# Nanobody contacts on a Nudix hydrolase domain

A phenylalanine, set in a loop between an asparagine and a glutamine, marks the site considered here. The target is a Nudix hydrolase domain-containing protein from the Microgenomates group, and the binder is a nanobody of 118 residues. None of these nanobodies has been made or assayed, so all structures and binding effects are computed predictions.

Target sequence: MGHSVFIILVTGVLRDGQDRILLLKRSKTNKNFQEYWQLPEGKMEFGEQPRETLARELDEELGLELRSAGSFNVCSKTFSAAGKQLHLLRVIMSTRYKGKILLSKEHSEYKWVDPAQARKMPKLVPGIKEVLTLLNR

Starting nanobody: EVQLVESGGGLVQPGGSLRLSCAASDYSLINFILGWYRQAPGKGREFVAAIESDGSAHYADSVKGRFTISRDNSKNTVYLQMNSLRAEDTAVYYCAAFPDYLIDLYYWGQGTQVTVSS

Predicted complex (target, then binder):
Amino acid sequence: MGHSVFIILVTGVLRDGQDRILLLKRSKTNKNFQEYWQLPEGKMEFGEQPRETLARELDEELGLELRSAGSFNVCSKTFSAAGKQLHLLRVIMSTRYKGKILLSKEHSEYKWVDPAQARKMPKLVPGIKEVLTLLNR
Amino acid sequence: EVQLVESGGGLVQPGGSLRLSCAASDYSLINFILGWYRQAPGKGREFVAAIESDGSAHYADSVKGRFTISRDNSKNTVYLQMNSLRAEDTAVYYCAAFPDYLIDLYYWGQGTQVTVSS
Repeated sequence: MGHSVFIILVTGVLRDGQDRILLLKRSKTNKNFQEYWQLPEGKMEFGEQPRETLARELDEELGLELRSAGSFNVCSKTFSAAGKQLHLLRVIMSTRYKGKILLSKEHSEYKWVDPAQARKMPKLVPGIKEVLTLLNR
Repeated sequence: EVQLVESGGGLVQPGGSLRLSCAASDYSLINFILGWYRQAPGKGREFVAAIESDGSAHYADSVKGRFTISRDNSKNTVYLQMNSLRAEDTAVYYCAAFPDYLIDLYYWGQGTQVTVSS
């Protein structure tokens, strides 16, 4: 039959001194969900550890240096397409960082939001509500 | 090869209605987010509407109130009901399917032309 393909996503949870989490607004130049809010997230490349993926994404998207990555949660889903099974794994990492945010062209705005209020935001990228729910557990 | 097949496009006068359909062959869409995008000549592909597996719908501001997305998981099909059509809705409309965990991974149909003109 078809082969299984794994895709690993690394999602960073950055907090400020008031326990608010960082959300990023997708720019108008993105191909989908323009101006929707998401967490910092990257696709793991072959040979990377999760913290390496996180460090790369912080640098590329936020201009931040990863200091440490702590406690995390993990979730996954499977999808079937074209005779293949897709197994998506999301590694959610508590993220310590250094520096000031400097957004890439991929995001037009950032926001520090209390987690409870983040769940109520109107334009969240699909799947982000699930991640926010895991943070409240 | 994964095929999403759109149908229901055509020529319509301003103020008219069309209903687009999109079905997948050879795989189930039940766990996917399903969406509609459009591309006018000389422009980039633009988000129109999306519907999650639980039925939650999302719309671009330019179509909210005029278009309705729906899905029928038993028929492996997504629909776009387009009412109060305007000239600026003229475009090739594309069906898309993607996982809710990874919105940057998606499968596209070949598109169906919608033309709104008098």

Numbering is sequential along each chain and follows no antibody scheme. Mutations are always in the binder. Each variant is built on and compared with the reference, meaning the best design up to that point.

## CDR1 and CDR3 across the site

The first variant combines S28T in CDR1 with Y101F in CDR3. Neither original residue has assignable contacts, because the starting nanobody cannot be placed reliably on the target. The pair is predicted to help binding greatly, and this variant becomes the reference. Binder T28 rests against target S80 and hydrogen-bonds to its backbone, while binder F101 lies among target R26, F33, V125 and P126. A plain phenyl ring plausibly suits these largely nonpolar neighbors, although the two mutations cannot be credited separately.

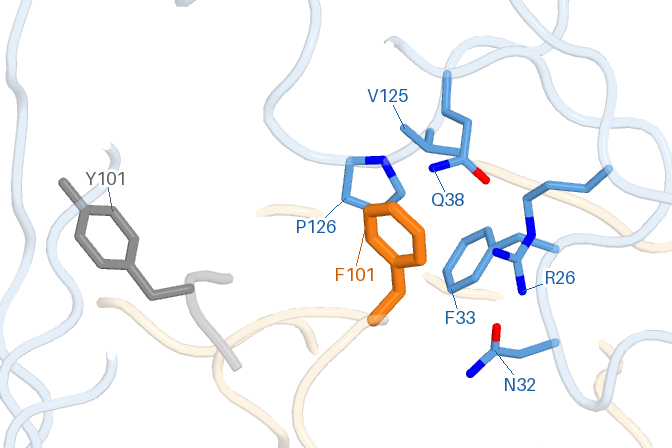
Y101F near target R26, F33, V125 and P126, with the old binder overlaid on the new pose; in the close-ups, the old side chain is gray, the new one orange and target residues blue. These views use one predicted model apiece and draw its polar contacts as dashes; the discussion ignores those that don't recur across predictions.

F32L alters a CDR1 ring that touches target F79 and A81, and the accompanying A50M alters a CDR2 residue next to target F33. For this variant, predicted affinity declines steeply. Binder L32 keeps F79 but loses A81, and binder M50 reaches target Y36 as well as F33. The pose shifts, separating binder H58 from target F33. Lost coverage at position 32 or crowding at position 50 could be responsible.

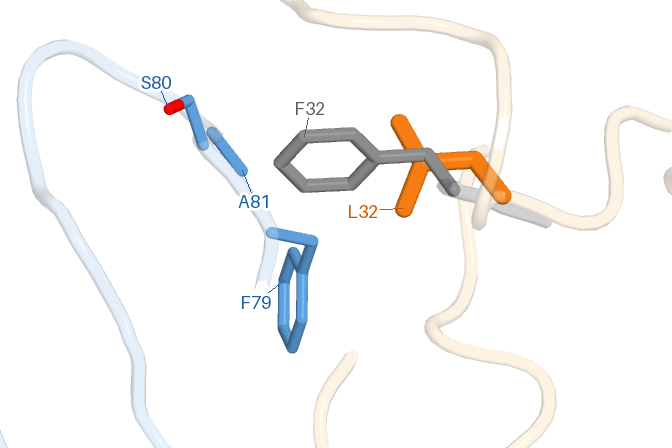
F32L beside target F79, S80 and A81.

The next variant carries L29M, P99G and F101W. In the reference, binder L29 grazes target A81, P99 lies against target F79 and L86, and F101 sits by target R26, F33, V125 and P126. Introducing the three sharply decreases modelled affinity. M29 makes no stable contact and G99 only brushes F79. In a shifted pose, W101 moves to target C75, S76, K77, L88 and R90 and hydrogen-bonds to E130. The indole may fit poorly in the original location, and glycine may loosen CDR3.

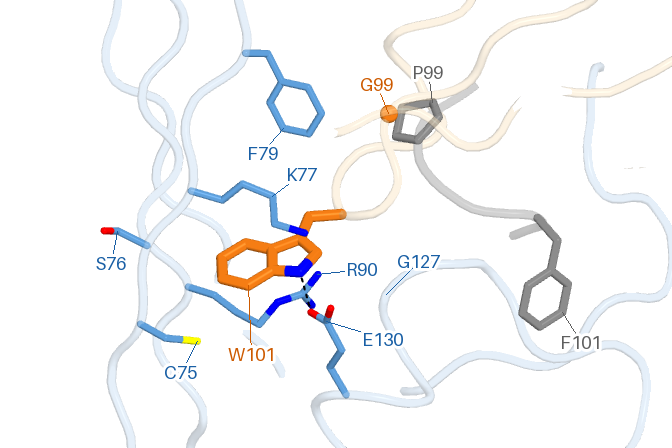
F101W and P99G, with the old binder overlaid on the new pose, near target C75, S76, K77, F79, R90 and E130.

## The rim and the loop around target F33

L105F, made alone, enlarges a CDR3 residue that has only marginal contact with target L86. Its predicted effect on binding is essentially null, and the reference is unchanged. The new ring meets target K31 and binder F101 gains a backbone hydrogen bond to target N32, but binder I103 leaves target L88. These gains and losses may cancel.

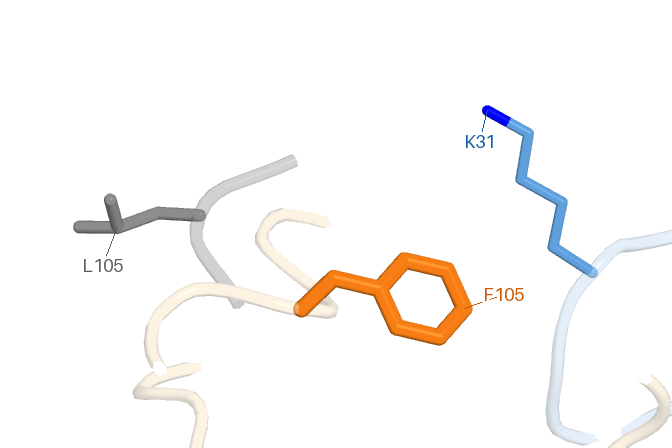
L105F and target K31, with the old binder overlaid on the new pose.

Consider A50S, which adds a hydroxyl to the binder methyl group that touches target F33. It is expected to hurt binding severely. No reliable pose remains, so new contacts cannot be assigned. A likely explanation is that the hydroxyl gives up water without finding a good partner beside the target ring. Together with the A50M variant, this suggests that position 50 should be both small and nonpolar.

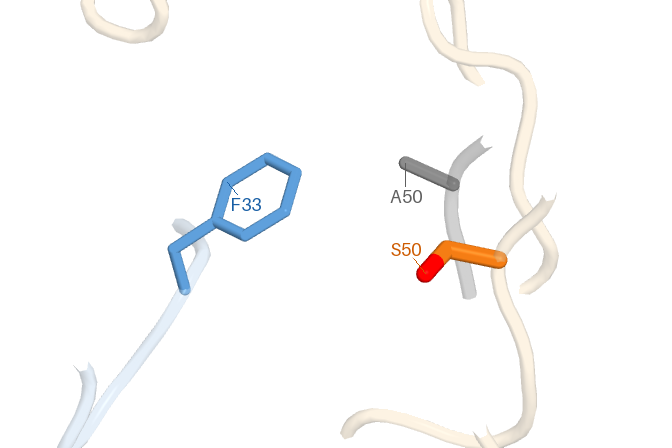
A50S next to target F33.

H58L replaces a CDR2 ring that meets target F33, Y36 and P126, and Y107T replaces a CDR3 ring that meets target A81. For the double variant, computed affinity falls substantially. Binder L58 retains Y36 and P126 but not F33, and T107 has no lasting contact. Binder V2 also leaves target A81, and binder F47 leaves target N32. The smaller side chains appear to weaken both flanks of the interface, in unknown proportion.

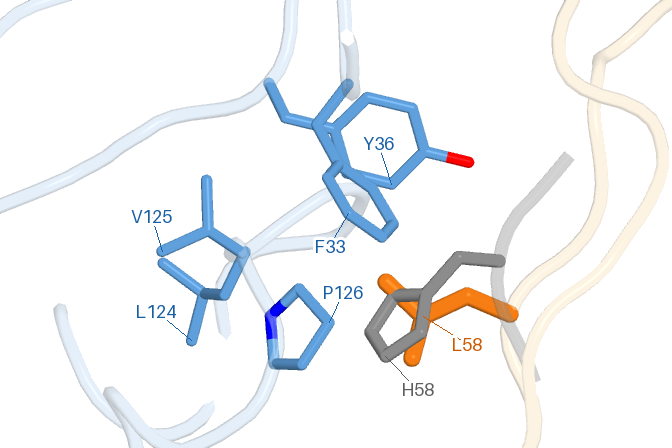
H58L among target F33, Y36, L124, V125 and P126.

## CDR3 and the target strands

I33Y changes a binder residue in contact with target P126. It is paired with D100M, at an aspartate that lies against target L88 and forms a salt bridge with R90. Introducing both markedly lowers predicted affinity, and the variant cannot be placed with confidence. Methionine cannot replace the charge pairing with arginine, and tyrosine may be too bulky beside the proline. Either could account for the result.

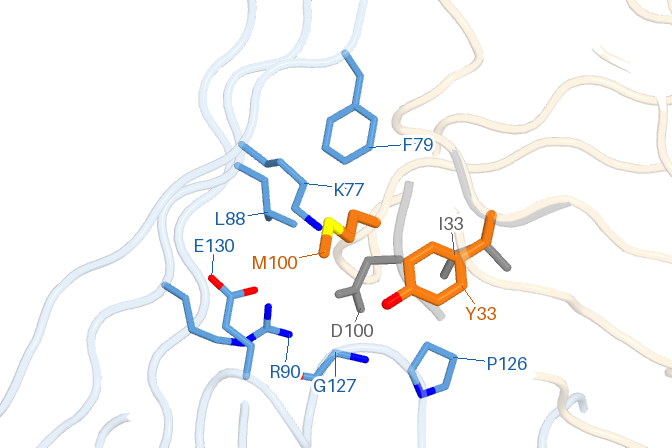
D100M and I33Y, with the variant overlaid on the earlier design's pose, near target L88, R90 and P126.

N31V and F101N come next. Binder N31 touches target F79 and hydrogen-bonds to the backbone of T78, while binder F101 contacts target R26, F33, V125 and P126. The modelled effect on binding is strongly unfavorable. V31 keeps F79, but its side chain cannot make the hydrogen bond, and N101 retains only F33. A small polar amide probably leaves much of the ring's former space unfilled, though the valine may also contribute.

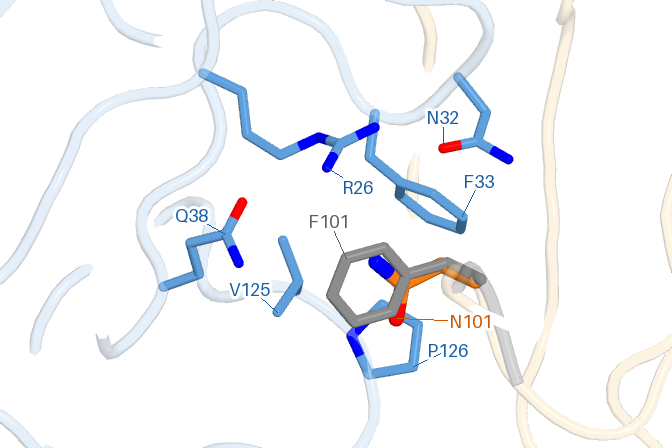
F101N near target R26, F33, V125 and P126.

Three CDR3 mutations, L102M, I103T and L105F, are combined. Binder L102 touches target L9 and E41, I103 touches target I7 and L88, and L105 skims target L86. The set is predicted to help binding, and this variant becomes the reference.

M102 keeps the same partners, T103 keeps I7, and F105 now rests on L86. In the framework, binder Y37 gains a hydrogen bond to target N32, and binder F47 gains a backbone hydrogen bond with target K31 and contact with Q34. Binder N31 loses its bond to target T78, and binder F101 leaves target P126. The revised CDR3 may let the framework sit closer to the target loop. Because L105F alone is predicted to be neutral, the benefit probably involves position 102 or 103, or the combination.

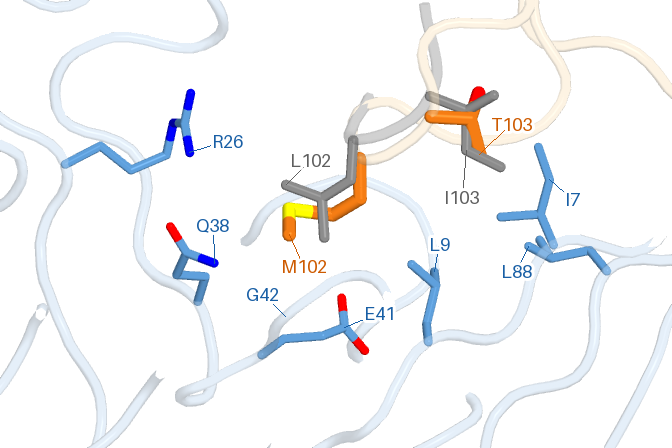
L102M and I103T near target I7, L9, E41 and L88.

F101Y, M102L and F105L restore three starting residues. In the reference, binder F101 meets target R26, F33 and V125, M102 meets target L9 and E41, and F105 meets target L86. For this variant, predicted affinity declines. Y101 adds target Q38, E41 and P126, including a hydrogen bond to E41, and both leucines keep their predecessors' partners. Binder F47, however, loses its bond with target K31 and its contact with Q34. The new polar contact may not repay that loss, and T103 by itself seems insufficient to hold the framework there.

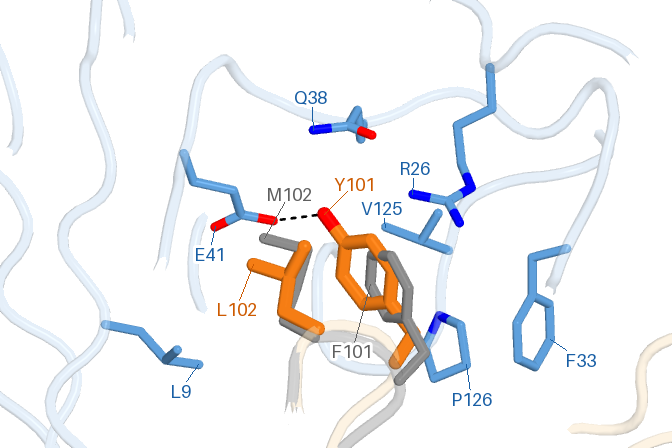
F101Y and M102L near target L9, R26, F33, Q38, E41, V125 and P126.

## CDR2 beside target Y36 and P126

E52M is a single mutation at a binder glutamate that touches target P126. Introducing it greatly reduces computed affinity and leaves no dependable pose. The contacts do not explain this, since the glutamate has no salt bridge or hydrogen bond to the target in the reference. Its charge or polarity may matter indirectly.

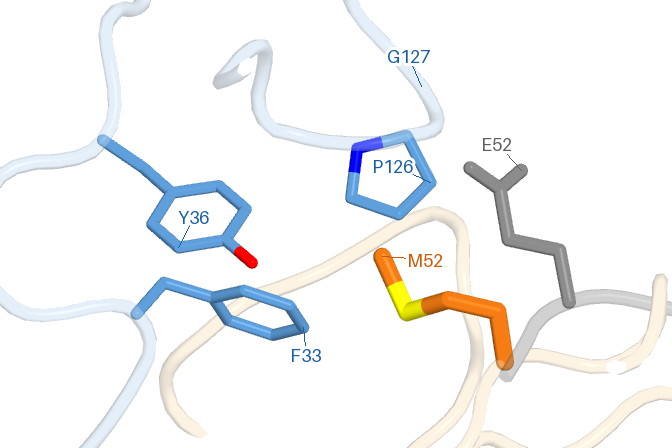
E52M near target F33, Y36, P126 and G127.

N31A, H58W and Y59V are made together. Binder N31 lies against target F79, H58 meets target F33 and Y36, and the backbone of Y59 hydrogen-bonds to Y36. Their predicted effect on binding is highly unfavorable. A31 scarcely reaches F79, whereas V59 preserves the backbone bond. W58 adds target V125 and P126 and a hydrogen bond to the L124 backbone, yet binder F47 loses target K31, N32 and Q34. The large indole may push the framework away from that loop, but the other mutations could share responsibility.

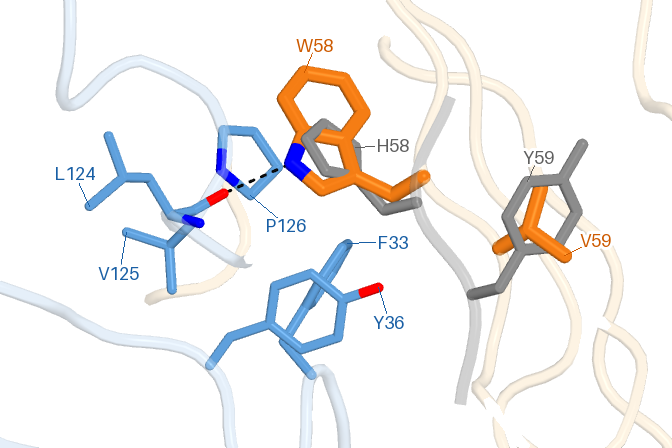
H58W and Y59V near target F33, Y36, L124, V125 and P126.

Consider L29F, E52T and F101L. Binder L29 is at the edge of target A81, E52 touches target P126, and F101 touches target R26, F33 and V125. The combination is expected to hurt binding considerably. F29 makes fuller contact with A81, and T52 and L101 keep the same partners, so the contacts offer no clear cause. Position 52 may again miss its glutamate, or leucine may fill the space at 101 less well than a flat ring.

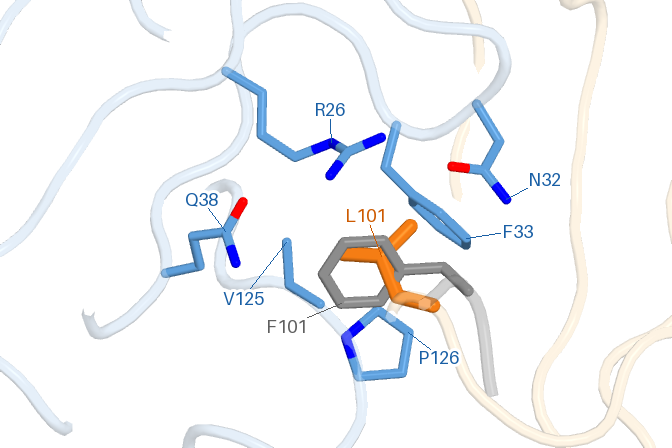
F101L near target R26, F33, V125 and P126.

## Contacts at target F33 and F79

H58Y, P99V and F101Y form another variant. Binder H58 contacts target F33 and Y36, P99 contacts target F79 and L86, and F101 contacts target R26, F33 and V125. Here, modelled affinity holds roughly steady, and the reference is retained. Y58 extends to target P126, while V99 keeps F79 but loses L86. Y101 adds target Q38 and hydrogen-bonds to target E41 and, through its backbone, to N32. Opposing effects may be hidden in this result.

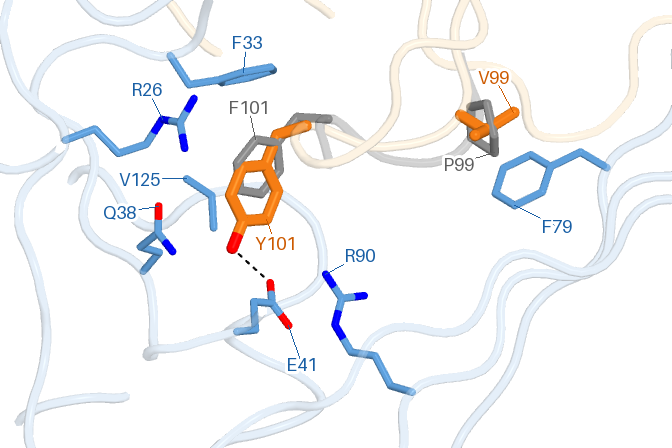
F101Y and P99V near target R26, F33, Q38, E41, F79 and V125.

F32L is now paired with D104N. Binder F32 covers target F79 and A81, and binder D104 forms a salt bridge with target K43. Introducing the pair sharply decreases predicted affinity. L32 again loses A81, the neutral N104 only grazes target K31 and K43, and binder F47 loses its backbone bond with K31. Both variants containing F32L fare poorly, which is consistent with a need for the ring, but the lost salt bridge is an equally plausible cause here.

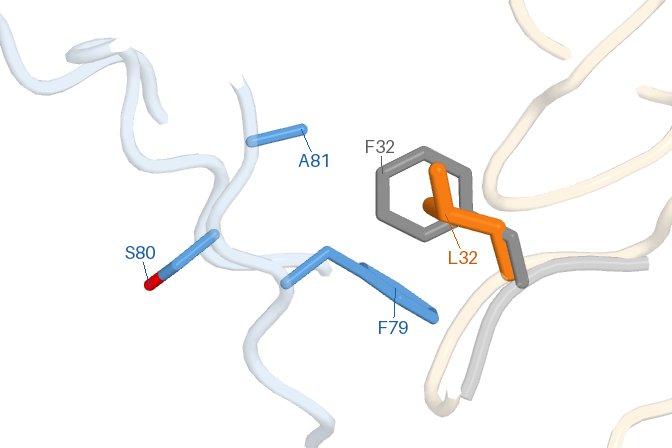
F32L near target F79, S80 and A81.

H58Y is then made alone, at the binder histidine that touches target F33 and Y36. Its predicted effect on binding is favorable, and the variant becomes the reference. Y58 keeps both aromatic partners and adds target P126, which binder E52 no longer touches. Tyrosine seems large enough to span this patch without dislodging the framework, as tryptophan may do. The result also suggests that P99V and F101Y together offset this benefit in the earlier triple variant.

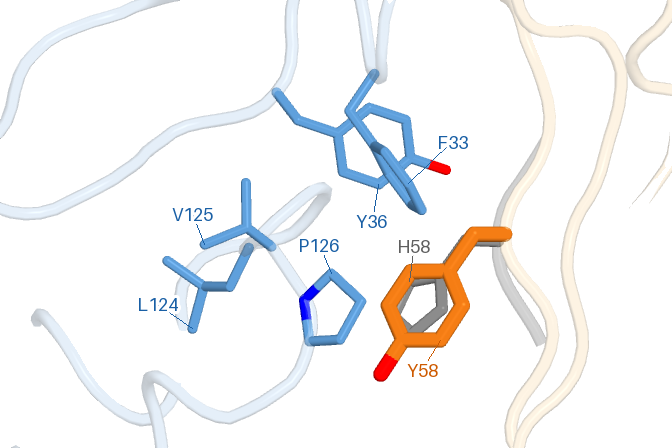
H58Y among target F33, Y36, L124, V125 and P126.

## The assembled interface

The H58Y variant is the best design overall. It carries S28T, H58Y, Y101F, L102M, I103T and L105F, has a confidently modelled interface, and is predicted to bind far better than the starting nanobody.

Final nanobody: EVQLVESGGGLVQPGGSLRLSCAASDYTLINFILGWYRQAPGKGREFVAAIESDGSAYYADSVKGRFTISRDNSKNTVYLQMNSLRAEDTAVYYCAAFPDFMTDFYYWGQGTQVTVSS

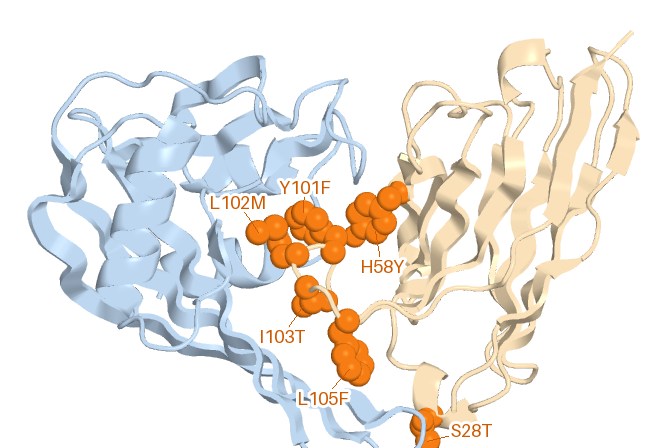
The whole final complex, with the target pale blue, the binder pale orange and side chains that differ from the start as orange spheres.

The predictions favor a close nonpolar enclosure for target F33, formed by binder F47, A50, Y58, F98 and F101. Single mutations give the firmest guidance: alanine is preferred to serine at binder position 50, tyrosine to histidine at 58, and, for unclear reasons, glutamate to methionine at 52. Combined mutations point to phenylalanine at 101. The stronger designs also hold binder Y37 and F47 against the target loop from K31 to Q34.

Along the target strands, the predictions favor binder T28 bonded to the S80 backbone, a ring at 32 over F79 and A81, and proline at 99 against F79 and L86. Binder M102, T103 and F105 work as a set over target L9, I7 and L86, and aspartates at 100 and 104 pair with target R90 and K43. These preferences are less certain because they come from mutations made together.

The changes to avoid, on these predictions, are added polarity or bulk at binder position 50, loss of the acidic side chains at 52, 100 or 104, and replacement of the rings at 32, 58, 101 or 107 with smaller nonaromatic groups. Tryptophan at 58 or 101 also warrants caution: it gains local contacts, but appears only in variants that lose contact elsewhere and are predicted to bind much more weakly.